Mutating a minibinder against a bacterial carboxymuconolactone decarboxylase-like domain-containing protein

Target sequence: MAEVEETILQSIPYSGFPAAVEALGWLREQHPDGASRLAAQEHEDSFFAQVYGEGEAKVRASLQDRHPDLERWIIDFAYGTVMESSWFSSATIEALAVASLIGQGRLRPLHSHLRGALRTGHTQATLSSLLEALQDVADAEVLRAATKMLEREGGGD

Starting binder, 63 residues: MSKEKEKEEFIEFLKEKVEKYKDKLSKDLLVIVLFLFAYEVASKFGDAKEYFDYLVEFVKEYL

This is the structural model for those sequences.
Amino acid sequence: MAEVEETILQSIPYSGFPAAVEALGWLREQHPDGASRLAAQEHEDSFFAQVYGEGEAKVRASLQDRHPDLERWIIDFAYGTVMESSWFSSATIEALAVASLIGQGRLRPLHSHLRGALRTGHTQATLSSLLEALQDVADAEVLRAATKMLEREGGGD
Amino acid sequence: MSKEKEKEEFIEFLKEKVEKYKDKLSKDLLVIVLFLFAYEVASKFGDAKEYFDYLVEFVKEYL
């Protein structure tokens, strides 16, 4: 149950509050025992730093160039509140990002988060299995693109 | 197709996904995959709550 609750909460940056309000309402109706209360784990680096590594400053500058509120809200809300409150690891949160962006067909953000998923500790084999598991629900063209992206990133011979 | 038949087919598909990937994906990743699958099925049939309820019940019983 805790995994389902957290998946819904961590989907908010990709799918928005209305979907989360509905899904958590349905969850509570089916399981009225109340919210899971698992604590976030302490970690050495922020989730944003774990995801982007040496690219952190460039990503922040790029977001701010688009709009300073966008940069502030992604850093403070999406990462600093939603993700930092999570009992999921940064690796699990990045896998959720990859799956969500595949479902949305957003290829450019998908490429960034595939790199983040590798940086946070997923192997090529795990991510290939994740993509394969999604083949029945995602557009085939999106999955082919994601597979090629993964091959390029993991093929750093 | 009857409602009970639709549920049975959905649950069977979820079981097949779990059996195929349980040794390749963590429980958290399996939940993420199944959640996305339930969303896709629900959008096609227009009854998101029922498929969400089936998924939650499945996760509780099988994961």

Every structure and outcome here comes from computational prediction, and none from an assay.

1. Q: Should mutating the binder's Lys17 to Arg and Phe52 to Ile be avoided? A: Yes, predicted binding drops sharply. In helix 1, Arg17 keeps the lysine's hydrogen bond to the backbone of target Ala133 and its salt bridge with target Asp136. In helix 3, Phe52 reaches the target's Ile8, Ala23, Trp26 and Leu27, whereas Ile52 reaches only Trp26. Losing the ring is the likelier cause, though the mutations are not tested apart. The starting binder remains the working design.

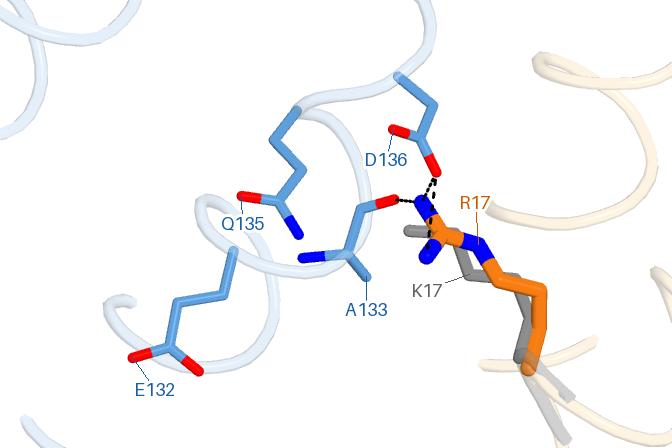
Lys17 to Arg beside target Ala133 and Asp136, with the old side chain gray, the new one orange and target residues blue. Each close-up shows one of several predicted models, with close polar atoms joined by dashes; the description keeps to bonds found in a majority of the models.

2. Q: Does Ile32 to Tyr confer improved recognition of the target? A: No, predicted recognition worsens. Ile32, in helix 2, rests against target Leu96. Tyrosine adds the target's Thr7 and Ala99 and a hydrogen bond to its Ser100, but binder Leu29 leaves target His122 and binder Val31 leaves target Val4. The ring may push its neighbors out of place, so we keep isoleucine.

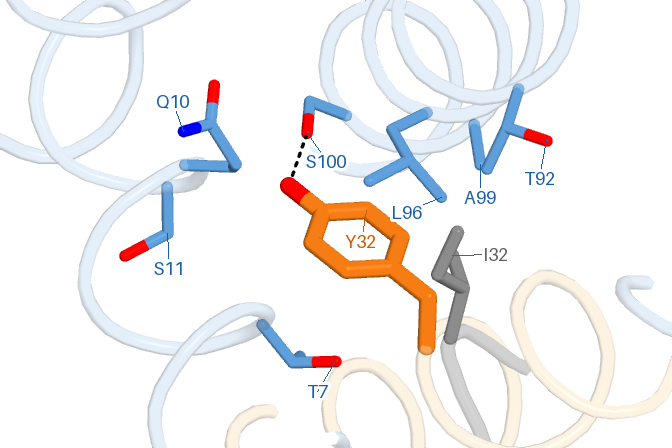
Ile32 to Tyr among target Thr7, Leu96, Ala99 and Ser100.

3. Q: What do Phe35 to Tyr and Leu36 to Glu do to the binder's affinity for the target? A: They raise it, in the prediction. Both lie in helix 2. Tyr35 keeps the ring against the target's Thr7 and Ile8, while Glu36 still meets target Ala99 and gains a hydrogen bond to target Ser100. Binder Phe52 also picks up target Val4. Adding polar groups without giving up packing may be what helps, but neither mutation can claim the credit alone. Both enter the working design.

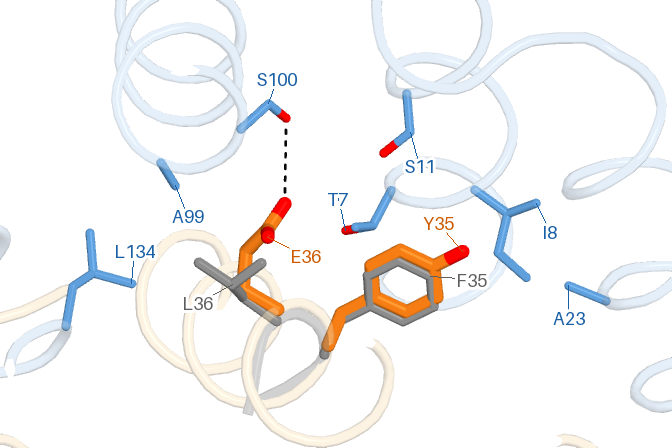
Phe35 to Tyr and Leu36 to Glu near target Thr7, Ile8, Ala99 and Ser100.

4. Q: Hypothetically, would Asp28 to Leu with Ile32 to Arg make this binder worse at binding the target or better? A: Worse, by prediction. In helix 2, Leu28 removes a negative charge near target Glu3 and adds contact with target Thr92. Arg32, like the earlier tyrosine, extends past target Leu96 to Ala99 and Ser100, and again binder Leu29 and Val31 lose contacts. Binder Glu36 also leaves target Ala99. The repeated pattern suggests crowding at position 32, and the pair is set aside.

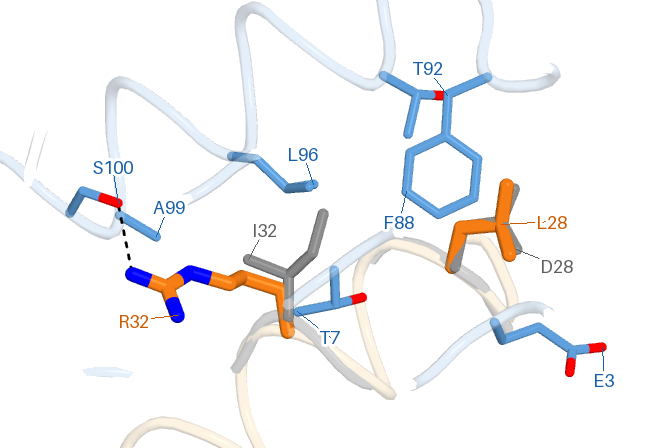
Asp28 to Leu and Ile32 to Arg with target Glu3, Thr92, Leu96, Ala99 and Ser100.

5. Q: Does Ala48 to Leu improve complementarity at the interface with the target? A: Yes, modelled binding improves. This helix 3 position touches target Trp26 both before and after, so no new partner explains the gain. Leucine probably covers more of the broad indole ring than alanine's lone methyl group can. Leu48 joins the working design.

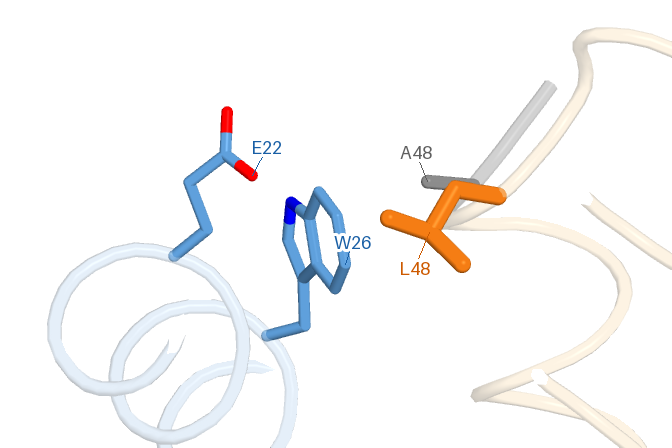
Ala48 to Leu beside target Glu22 and Trp26.

6. Q: Tyr21 to Asn together with Phe52 to Ile: good idea or bad idea for binding? A: Bad idea; predicted binding drops. Tyr21, in helix 1, lies against the target's Glu132 and Ala133, whereas asparagine only grazes its Ser129 and Ala133. Ile52 trades the ring's broad hydrophobic footing for a glancing contact with target Ala23, and binder Leu48 loses target Trp26. Either missing ring could be responsible, so the working design keeps both.

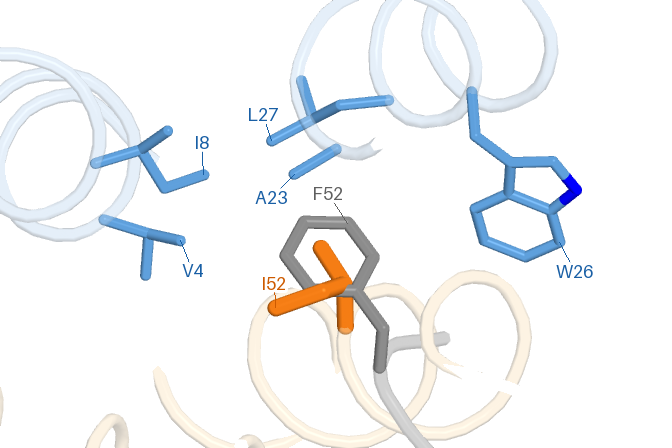
Phe52 to Ile facing target Val4, Ile8, Ala23, Trp26 and Leu27.

7. Q: Should Leu25 to Phe with Val33 to Thr be avoided? A: Not necessarily; the pair is predicted to be neutral. In the loop after helix 1, Phe25 keeps the leucine's contacts with target Ser129 and Leu130 and adds Thr126 and Ala133. In helix 2, the more polar Thr33 gives up valine's packing against target Ala133 and Leu134, merely brushing Leu130 and Ala133. A gain and a loss may cancel. Neither mutation is adopted.

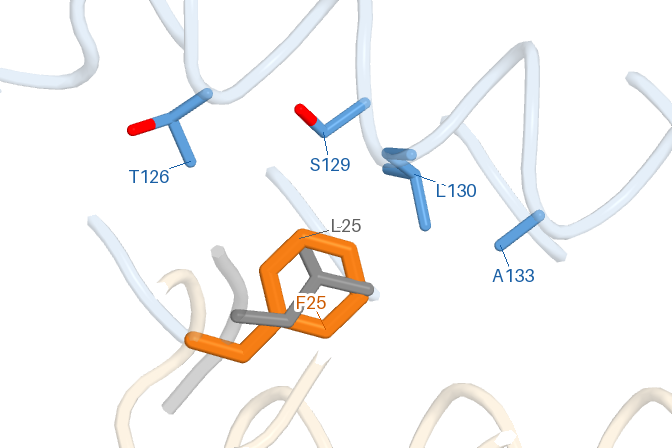
Leu25 to Phe alongside target Thr126, Ser129, Leu130 and Ala133.

8. Q: Do Phe37 to Leu and Asp53 to Asn confer improved recognition of the target? A: Yes, computed recognition improves. Leu37, in helix 2, keeps target Val137 and lets go of target Asp136. Asn53, in helix 3, retains the aspartate's packing and backbone hydrogen bond with target Gln30. These contacts do not explain the gain, although shedding a negative charge might suit an acidic target. Both mutations go into the working design.

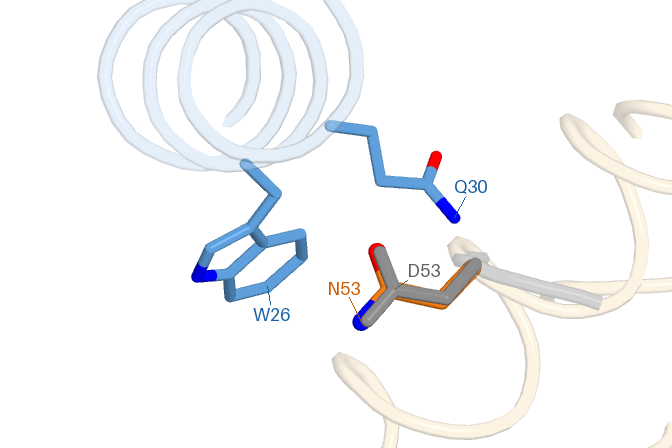
Asp53 to Asn next to target Trp26 and Gln30.

9. Q: What do Tyr21 to Asp and Leu29 to Phe do to the binder's affinity for the target? A: They lower predicted affinity greatly. The complex can no longer be modelled reliably, so we have no new contacts to read. Tyr21 normally covers the target's Ser129, Glu132 and Ala133, and Leu29, in helix 2, meets its His122. Aspartate might be repelled by Glu132, or phenylalanine might be too bulky, but both are guesses. The working design stands.

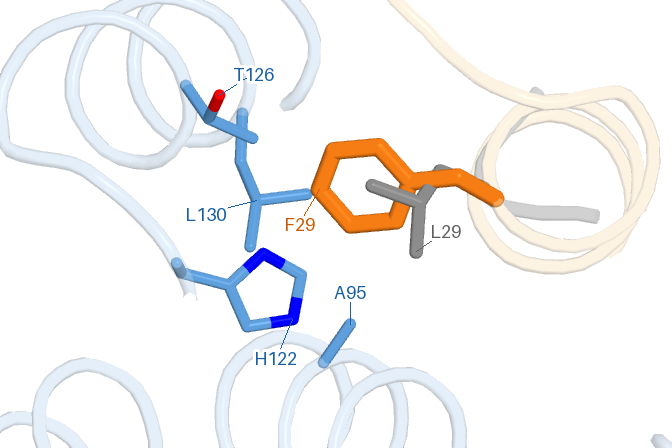
The site of Leu29 to Phe, with target Ala95, His122, Thr126 and Leu130.

10. Q: Hypothetically, would Asp28 to Leu with Leu29 to Glu make binding worse or better? A: Neither, as modelled. Leu28 stays against the target's Trp87 and Phe88, adds its Thr92, and meets its Glu3 without a like charge. Glu29 swaps leucine's packing against target His122 for faint contact with His122 and Ala95. The effects could offset each other, or both could be small. We take neither mutation.

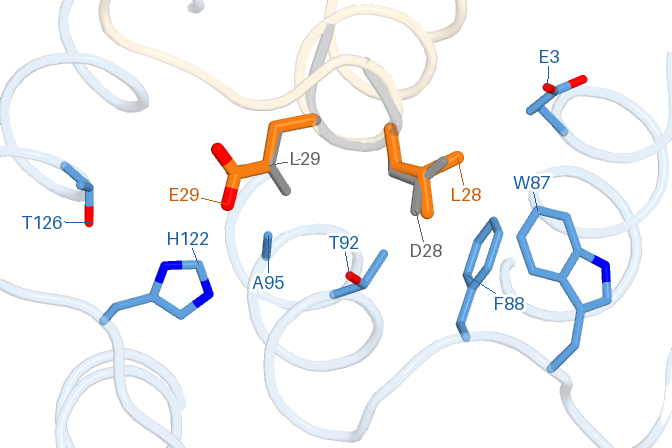
Asp28 to Leu and Leu29 to Glu near target Glu3, Trp87, Phe88, Thr92 and His122.

11. Q: Does Leu29 to Glu alone improve complementarity at the interface? A: No, predicted binding is essentially unchanged. Glutamate again only skims the target's Ala95 and His122, and binder Lys27 loses its packing against target Glu3. Close contact between position 29 and His122 therefore seems dispensable. With nothing gained, Leu29 stays.

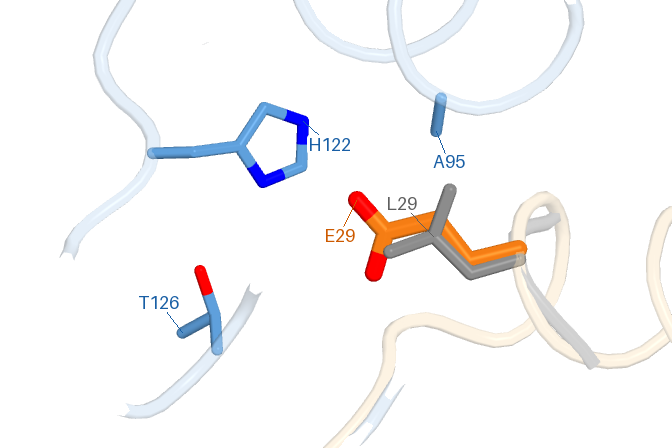
Leu29 to Glu beside target Ala95, His122 and Thr126.

12. Q: Phe13 to Gln plus Leu48 to Arg: good idea or bad idea for binding? A: Neither, really; predicted binding holds steady. In helix 1, Gln13 keeps just a trace of the ring's contact with target Asp136. Arg48 still lies against target Trp26 and adds a salt bridge with target Glu22. Its long chain may stand in for leucine, though the paired mutation clouds that reading. The working design is unchanged.

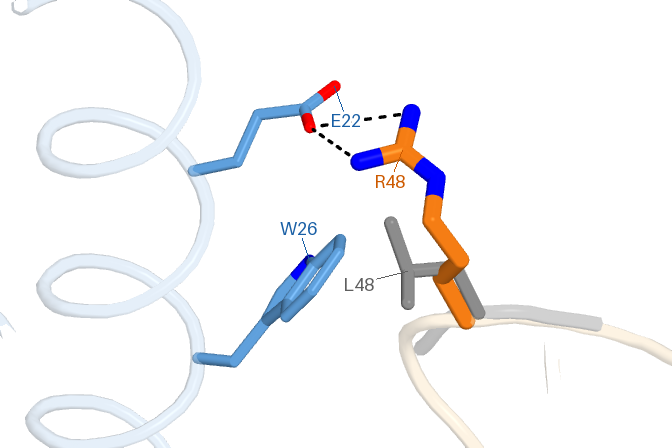
Leu48 to Arg with target Glu22 and Trp26.

13. Q: Should Asp28 to Leu, on its own, be avoided? A: Not necessarily; it is computed to be neutral. Leucine removes the like charge near target Glu3, keeps target Trp87 and Phe88, and adds target Thr92. That sounds attractive, yet the repulsion apparently costs little. The result also points toward Arg32 as the trouble in trial 4. Asp28 stays.

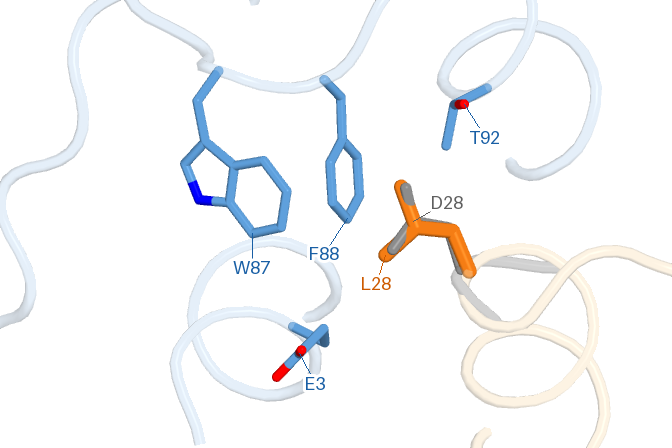
Asp28 to Leu among target Glu3, Trp87, Phe88 and Thr92.

14. Q: Do Ile32 to Phe and Val56 to Ile confer improved recognition of the target? A: No, predicted recognition becomes far worse. Phe32 reaches beyond target Leu96 to Thr7 and Ala99. In helix 3, Ile56 adds the target's Val4 and His31 to the valine's partners, Met1, Leu27 and Gln30. Meanwhile binder Lys17 loses its hydrogen bond to target Ala133, and binder Leu29 and Val33 lose packing. Crowding at 32 would fit the tyrosine and arginine results, but Ile56 may contribute. Both mutations are dropped.

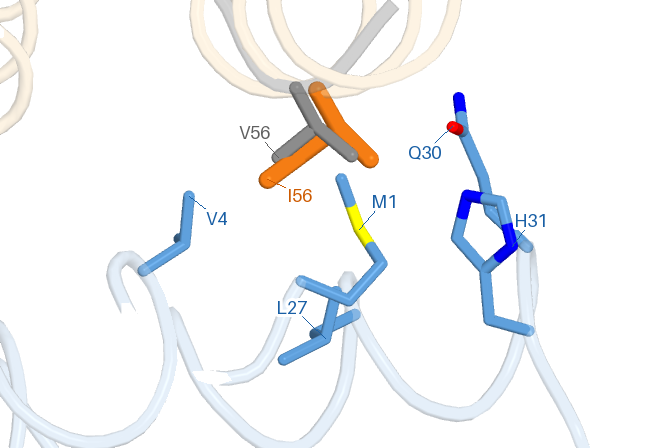
Val56 to Ile surrounded by target Met1, Val4, Leu27, Gln30 and His31.

15. Q: What do Lys24 to Gln and Val59 to Trp do to the binder's affinity for the target? A: They lower it, the prediction says. In the loop, Gln24 still touches target Ser129, and late in helix 3, Trp59 keeps target Val4 and adds Met1. The contacts offer no clear explanation. Losing a positive charge near an acidic surface could matter, as could tryptophan's bulk. We keep Lys24 and Val59.

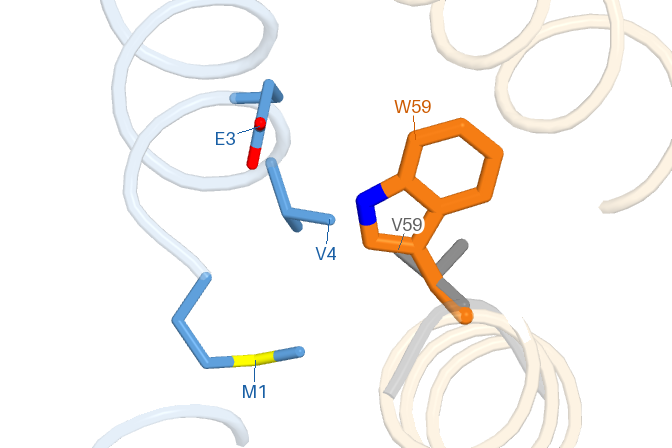
Val59 to Trp near target Met1, Glu3 and Val4.

16. Q: Hypothetically, would Glu40 to Asp with Phe52 to Met make binding worse or better? A: Worse, in the model. Asp40, in helix 2, still meets target Val137, although binder Leu37 loses that contact. Met52 holds only target Trp26, giving up Val4, Ile8, Ala23 and Leu27. As with isoleucine, a hydrophobic side chain without the ring seems unable to span this patch, though Asp40 may share the blame. The working design stays as it is.

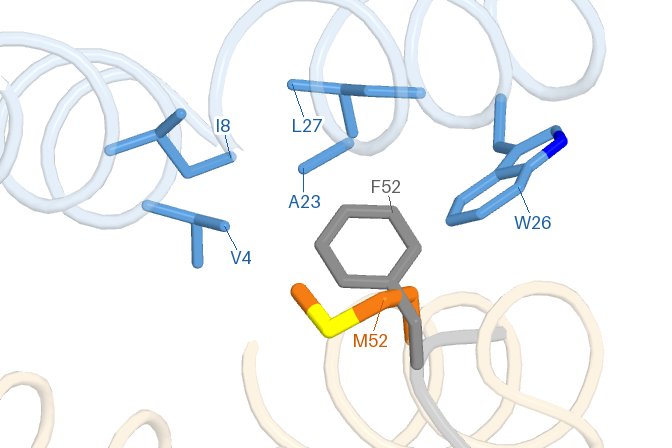
Phe52 to Met facing target Val4, Ile8, Ala23, Trp26 and Leu27.

17. Q: Do Phe13 to Ile and Lys24 to Arg improve complementarity at the interface? A: No, expected binding is about the same. Ile13 loses target Asp136 and finds no lasting partner. Arg24 keeps its contact with target Ser129, adding a hydrogen bond to it and a salt bridge with target Glu132. Either these effects balance or both are minor, and neither mutation is carried forward.

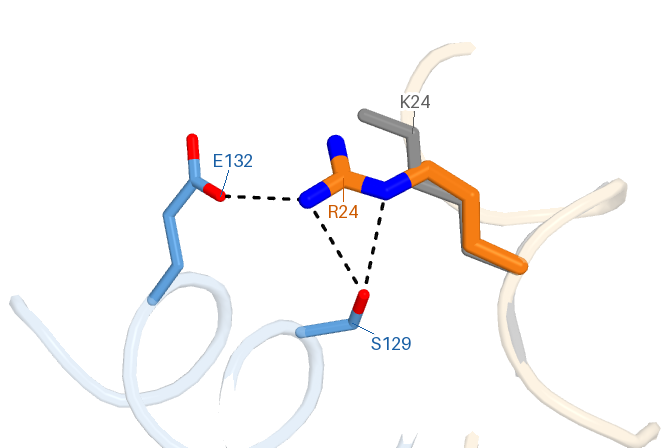
Lys24 to Arg beside target Ser129 and Glu132.

18. Q: Tyr35 to Phe along with Leu48 to Arg: good idea or bad idea for binding? A: Bad idea; computed binding falls. Phe35 still meets the target's Thr7 and Ile8, but binder Phe52 loses target Val4, reversing a gain from trial 3. Arg48 touches target Trp26, this time without the salt bridge to Glu22. Since Arg48 is tolerated in trial 12, the missing hydroxyl at 35 is a suspect, though it is not isolated. Tyr35 and Leu48 remain.

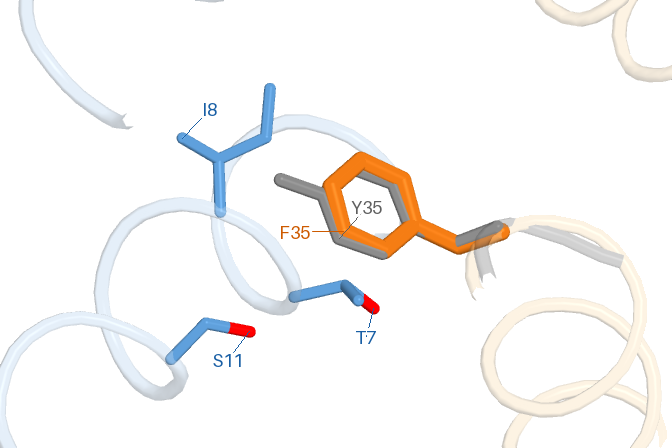
Tyr35 to Phe near target Thr7, Ile8 and Ser11.

The best design overall is the working design from trial 8, carrying Phe35 to Tyr, Leu36 to Glu, Phe37 to Leu, Ala48 to Leu and Asp53 to Asn. It is predicted to bind far better than the starting binder, with a confidently modelled interface.

Final sequence: MSKEKEKEEFIEFLKEKVEKYKDKLSKDLLVIVLYELAYEVASKFGDLKEYFNYLVEFVKEYL

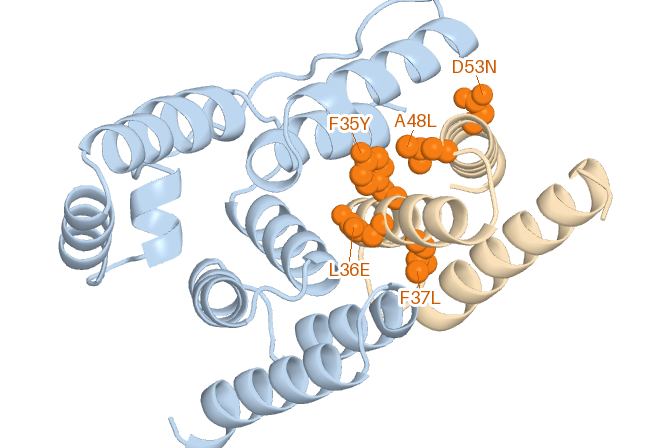
The final complex, with the target pale blue, the binder pale orange and side chains that differ from the start shown as orange spheres.

What does this target want from a binder? In helix 3, the predictions favor phenylalanine at 52, spanning the target's Val4, Ile8, Ala23, Trp26 and Leu27, and leucine over alanine at 48, against its Trp26. In helix 2, they favor a compact isoleucine at 32 against target Leu96, and Tyr35 paired with Glu36, facing target Thr7, Ile8 and Ala99. Leu37 and Asn53 are likewise favored as a pair. In helix 1, they support keeping Tyr21 over target Glu132 and Ala133, and every retained design has a positive Lys17 beside target Asp136.

Binder positions 13 and 28 appear forgiving, and 29 accepts glutamate. The predictions discourage larger side chains at 32 and, on evidence from paired mutations, loss of the rings at 21 and 52 or enlargement of Val56 and Val59. Above all, they favor side chains that fit without displacing their neighbors, since extra contacts at one position often come with no gain in predicted binding.